Mutational analysis of a nanobody directed at a Streptomyces N-acetyltransferase

The target is an N-acetyltransferase from Streptomyces, and the sequence used may represent a single domain. The site combines a helical surface, bearing both nonpolar and charged side chains, with neighbouring loops and strands.

Target sequence: MDPVTLSDDRLILRPMRPSDAGHVLAGWQDETVRRWTEVPAEPTLRQARAFVEVVCAQGWQDATNLIFAAELKRTGEFVGSLGVFGLSWAGLSEQLAWVGYWTAAGQRGRGHTSAALRMMSAWAFGALGVDRLEAVVEVGNDASLACAERAGYVLEGTHRARTVQNGSRRDAWVAALLPQDLDRPSSVPYPCAAPGPPHPAGQWPARTGPAAGTVGDGRPATGAVRLPG

Starting binder, a nanobody of 122 residues: QVQLQESGGGLVQPGGSLRLSCAASGFIFSNDIMSWVRQAPGEGREWVSAIGSSGTYTYYADSVKGRFTIARDNVKNTLYLLMDSLKSDDTAVYYCAREAVGRNGQFVEDIWGQGTQVTVSS

Residues are numbered sequentially along each chain, without an antibody numbering scheme. All structures and changes in binding come from computation, not experiment. In the starting model, the binder's framework and its first two complementarity-determining loops, CDR1 and CDR2, lie along the helix spanning target Arg46 to Asp62, while CDR3 reaches the adjacent loops and strands. Each design is made from, and compared with, the best so far, called the working design.

1. Y57I replaces a CDR2 tyrosine that rests against target Val54, Ala57, Gln58 and Gln61. The mutation is predicted to diminish binding, so the starting sequence remains the working design. The variant cannot be placed reliably on the target; isoleucine may cover too little of the helix to replace the broad ring.

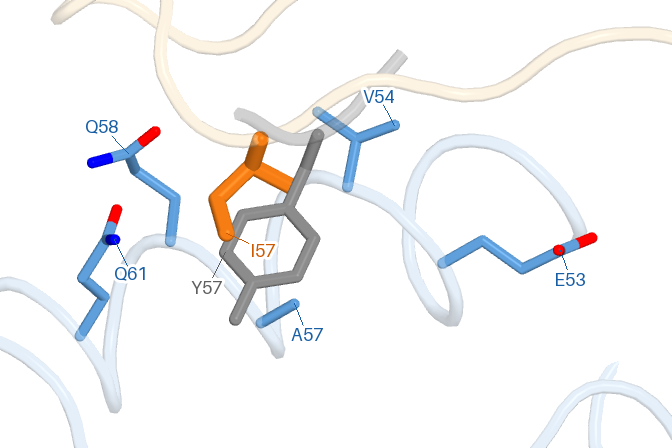
Y57I, with the old side chain in gray, the new in orange, and target residues including Val54, Ala57, Gln58 and Gln61 in blue. The close-ups each come from a single predicted structure, whose polar contacts are dashed; the text counts only contacts that most of the models share.

2. G105L adds a side chain in CDR3, where glycine grazes target Phe51. A predicted loss follows, and glycine stays. No dependable binding arrangement emerges, perhaps because the loop needs glycine's small size or backbone freedom.

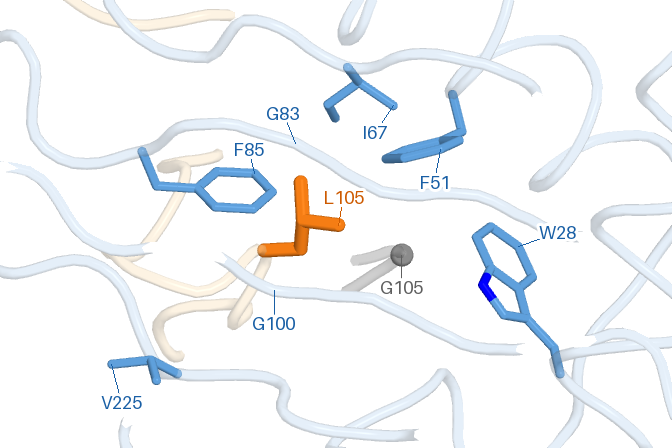
G105L overlaid on the earlier pose, near target Trp28, Phe51 and Phe85.

3. Y59R alters a CDR2 tyrosine lying against target Arg46, Arg49 and Ala50. The predicted loss is large, and the mutation is discarded. The binder's placement becomes uncertain, plausibly because a packing ring gives way to a positive charge beside the target's arginines.

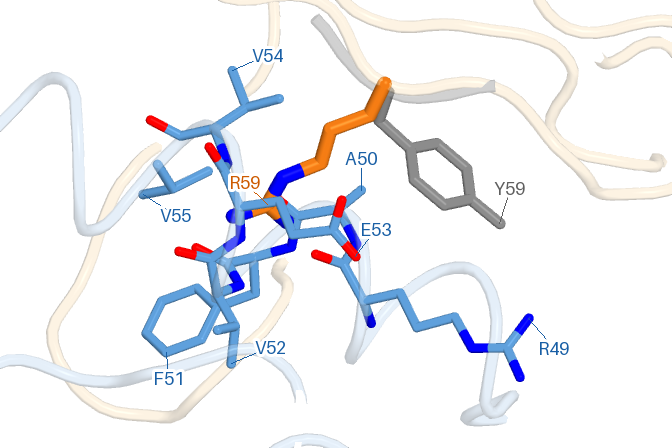
Y59R overlaid on the earlier pose, near target Arg49, Ala50 and Glu53.

4. F107I exchanges a CDR3 phenylalanine that contacts target Trp28, Gln47, Phe51 and Val55. It is predicted to boost binding and enters the working design. The binder shifts, setting Ile107 against target Gln47, Ala50, Phe51 and Val55. Binder Ile33 gains target Val54, binder Trp47 moves from target Gln47 to Arg49 and Ala50, and binder Glu46 loses its salt bridge to target Arg46. The smaller nonpolar side chain may let the binder settle more comfortably on the helix.

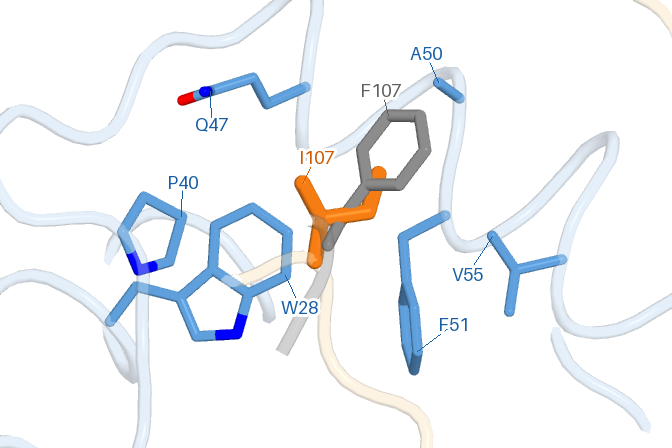
F107I among target Trp28, Gln47, Ala50, Phe51 and Val55.

5. I107R puts arginine in place of that isoleucine, beside target Gln47, Ala50, Phe51 and Val55. Binding is predicted to diminish sharply, and isoleucine is retained. The model finds no reliable complex, probably because a long, charged side chain suits this largely hydrophobic patch poorly.

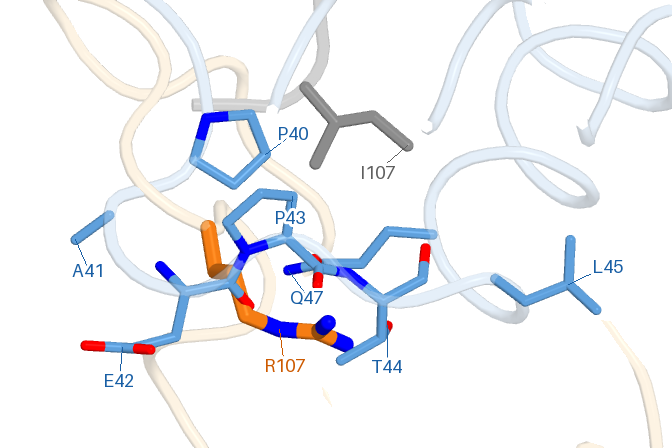
I107R overlaid on the earlier pose, near target Pro40, Thr44 and Gln47.

6. Q106N shortens a CDR3 glutamine that hydrogen-bonds to target Trp28 and touches Phe51. The result is a predicted gain, carried forward with F107I. Binder Asn106 keeps the hydrogen bond, packs against target Trp28 as well, and bonds to the backbone of target Glu38. Removing a methylene appears to position the amide better for this loop.

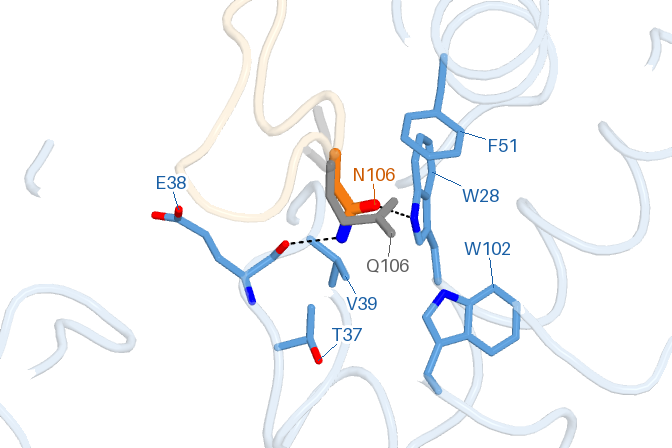
Q106N beside target Trp28, Glu38 and Phe51.

7. N31R changes a CDR1 asparagine with no persistent target contact. This is predicted to diminish binding and is dropped. Arginine finds no lasting partner either, while binder Ile107 trades contact with target Trp28 for Val55. These contacts do not clearly explain the loss.

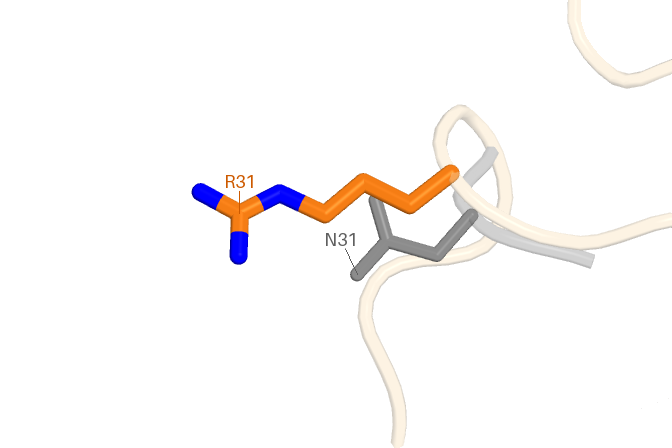
N31R, with no target residue near enough to show.

8. I51A trims a CDR2 isoleucine that only brushes target Val54. Predicted binding is essentially unchanged, and the working design stands. Alanine makes no lasting contact, suggesting that the original one contributes little.

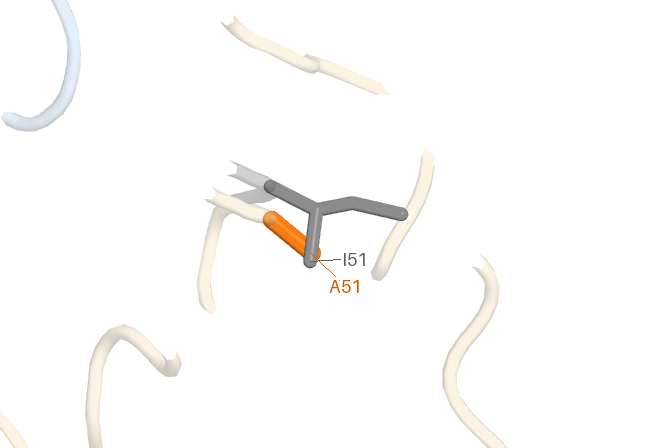
I51A, with no target residue within drawing distance.

9. N104F replaces a CDR3 asparagine lying against target Gly223. Neither gain nor loss is predicted, so asparagine remains. The ring reaches target Phe85 and Trp98, but this aromatic packing apparently offers no net advantage.

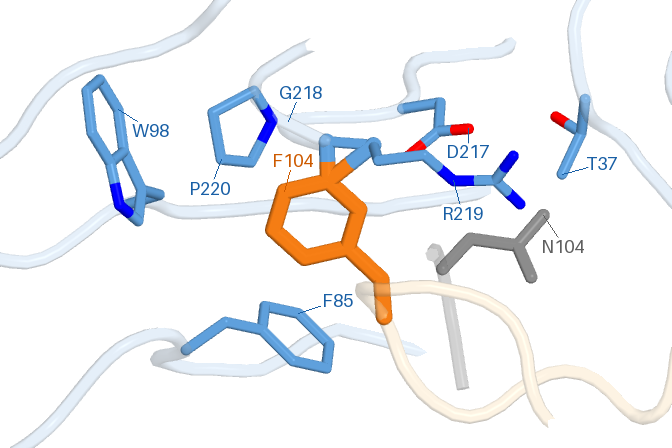
N104F near target Thr37, Phe85 and Trp98.

10. D110L removes a CDR3 aspartate that forms a salt bridge with target Arg46 and a hydrogen bond with Gln47. The mutation is predicted to boost binding greatly, and it joins F107I/Q106N in the working design. Leucine itself has no stable target contact, but the binder repositions. Its Glu46 recovers the salt bridge to target Arg46, its Ile33 reaches target Gln58, and its Trp47 returns to target Gln47, leaving Arg49, Ala50 and Val54. The benefit seems indirect: aspartate may have held the binder in a less favorable orientation.

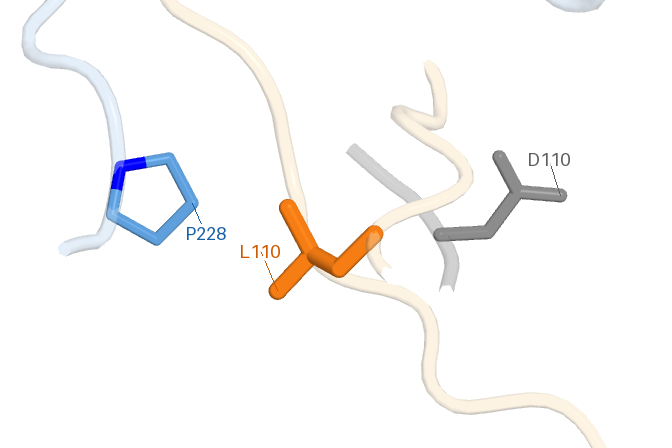
D110L with target Pro228, the earlier binder overlaid on the new pose.

11. E99F substitutes phenylalanine for a CDR3 glutamate hydrogen-bonded to target Gln47. A loss is predicted, and glutamate is kept. The ring finds no steady partner, binder Ile33 loses target Val54 and Gln58, and binder Asp62 loses its salt bridge to target Arg49. The glutamate's bond may therefore help align the wider interface.

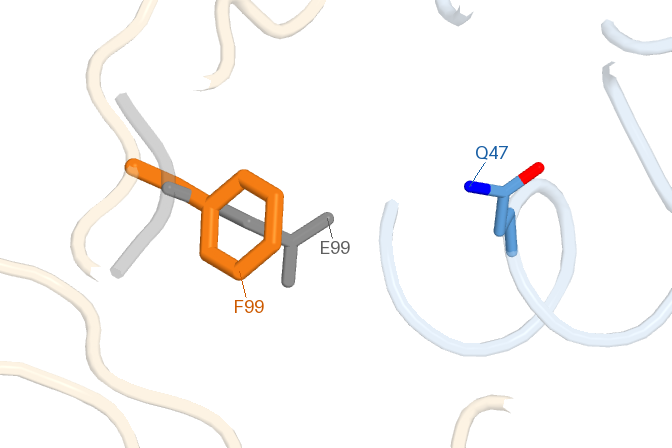
E99F beside target Gln47.

12. I107Y introduces tyrosine where the CDR3 isoleucine now meets target Trp28, Pro40, Phe51 and Val55. It is predicted to diminish binding and is set aside. Tyrosine keeps these neighbours and adds target Gln47, so lost contacts are not the explanation. As with phenylalanine, an aromatic ring may simply fit less well.

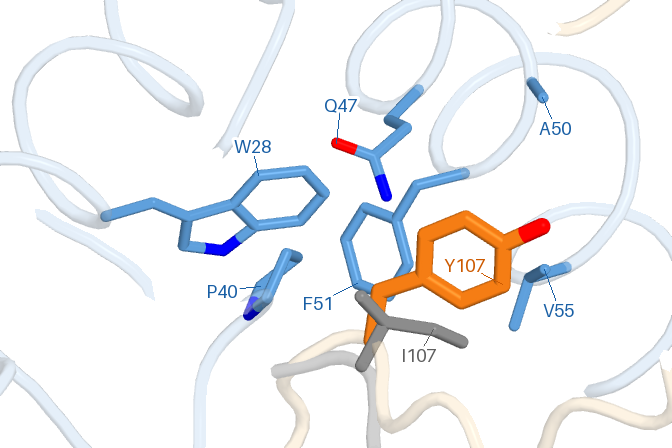
I107Y among target Trp28, Pro40, Gln47, Phe51 and Val55.

13. G52H enlarges a CDR2 glycine in marginal contact with target Val54 and Gln58. The design shows a large predicted loss and is not adopted. Its binding geometry is unresolved; there may be too little room for histidine against the helix.

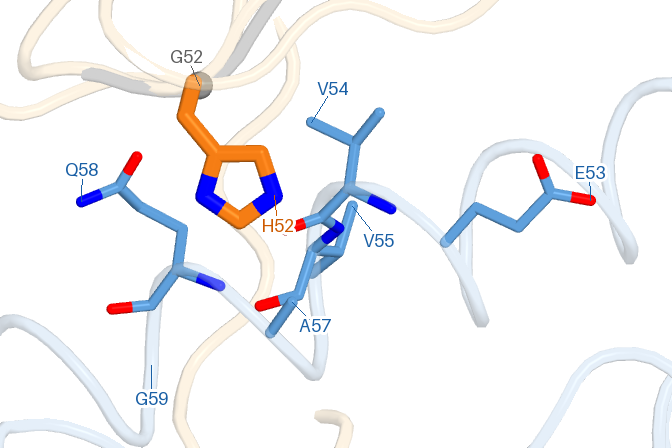
G52H overlaid on the earlier pose, near target Val54, Val55 and Gln58.

14. I33V shortens a CDR1 isoleucine that touches target Val54, Val55 and Gln58. Predicted binding stays about level, and isoleucine remains. Valine retains target Val54 and Val55, which may be sufficient. Elsewhere, binder Arg103 loses its contacts with target Trp36, Thr163 and Val164 and approaches the like-charged target Arg162, without evident net cost.

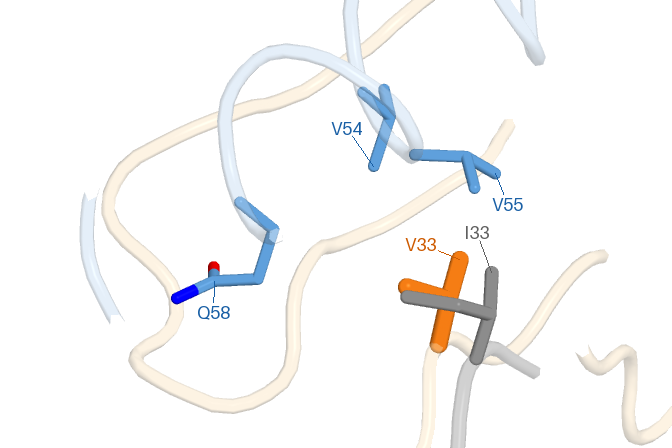
I33V beside target Val54, Val55 and Gln58.

15. N104Y replaces the CDR3 asparagine that now touches target Thr37 and hydrogen-bonds to the backbone of target Tyr101. No appreciable change is predicted, and the working design stands. Tyrosine contacts target Thr37 and Gly100 and bonds to the backbone of Val136, while binder Arg103 loses its bond to target Gln165. The exchanges may roughly cancel.

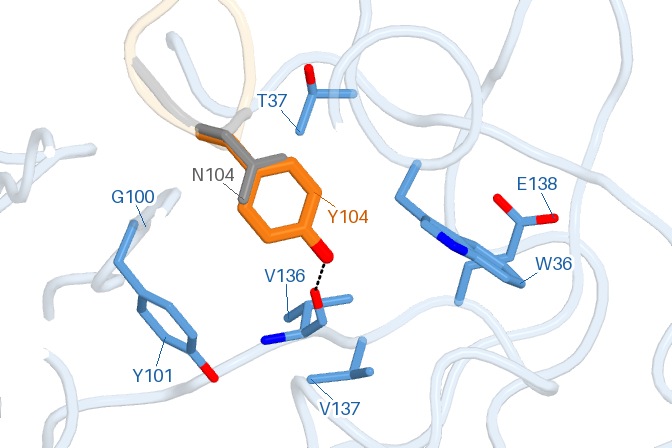
N104Y near target Thr37, Gly100, Tyr101 and Val136.

16. N106Q restores glutamine in CDR3, where asparagine now hydrogen-bonds to target Trp28, Thr37 and Trp102 and nestles against Trp28 and Val39. The reversion is predicted to diminish binding severely, so asparagine stays. The variant has no trustworthy placement. Although earlier designs accommodate glutamine, its extra length probably disrupts the polar network of the present arrangement.

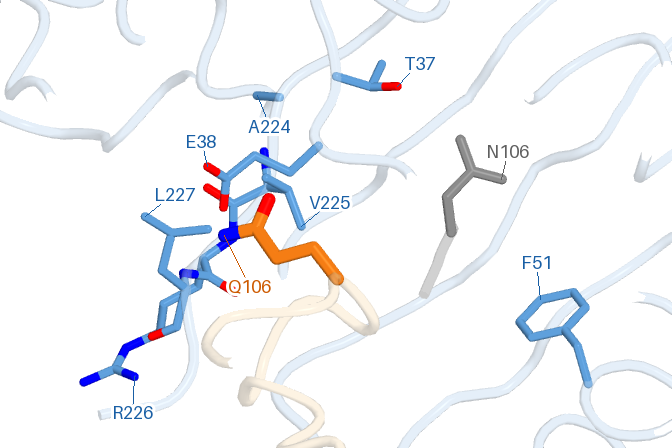
N106Q overlaid on the earlier pose, near target Thr37, Glu38 and Phe51.

17. T58W places tryptophan at a CDR2 threonine that lightly touches target Val54. A large predicted loss leaves the working design unchanged. The complex is no longer well defined, possibly because the bulky ring disturbs the packing of binder Tyr57 and Tyr59 on either side.

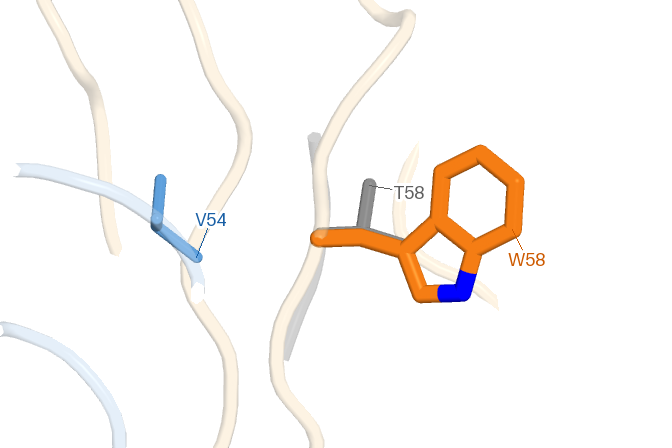
T58W beside target Val54.

The best design overall is Q106N/F107I/D110L, with a confidently modelled interface and a large predicted gain over the start.

Final sequence: QVQLQESGGGLVQPGGSLRLSCAASGFIFSNDIMSWVRQAPGEGREWVSAIGSSGTYTYYADSVKGRFTIARDNVKNTLYLLMDSLKSDDTAVYYCAREAVGRNGNIVELIWGQGTQVTVSS

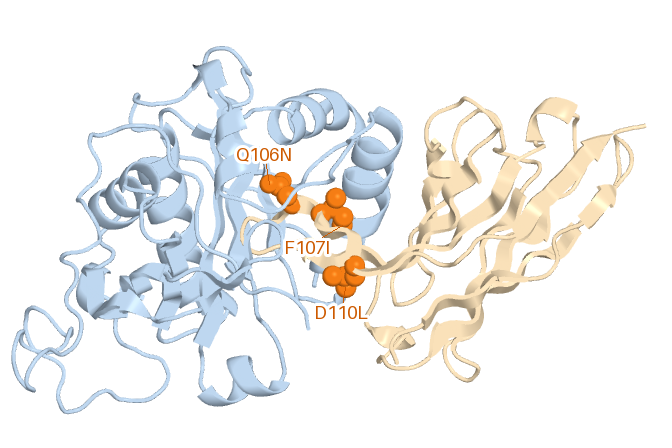
The final complex, with the target in pale blue, the binder in pale orange and the Q106N/F107I/D110L side chains as orange spheres.

Against this target, the predictions favor closely fitting side chains in CDR3. Binder position 107 prefers the compact, aliphatic isoleucine to aromatic rings or arginine for the patch formed by target Trp28, Pro40, Phe51 and Val55. Position 106 prefers the short amide of asparagine, bonded to target Trp28, Thr37 and Trp102. Leucine is favored over aspartate at binder position 110, apparently through the overall orientation, whereas binder Glu99 is worth keeping as a polar partner for target Gln47.

Along the target helix, the predictions favor retaining the aromatic binder residues Tyr57 and Tyr59, with either isoleucine or valine at position 33. Framework Glu46 and Asp62 complement target Arg46 and Arg49 in the model, though neither is tested by mutation. Binder position 51 tolerates alanine and position 104 tolerates aromatic rings, without predicted benefit. The changes to avoid in the binder are added bulk at Gly52, Thr58 and Gly105, a longer amide at 106, and arginine at 31, 59 or 107.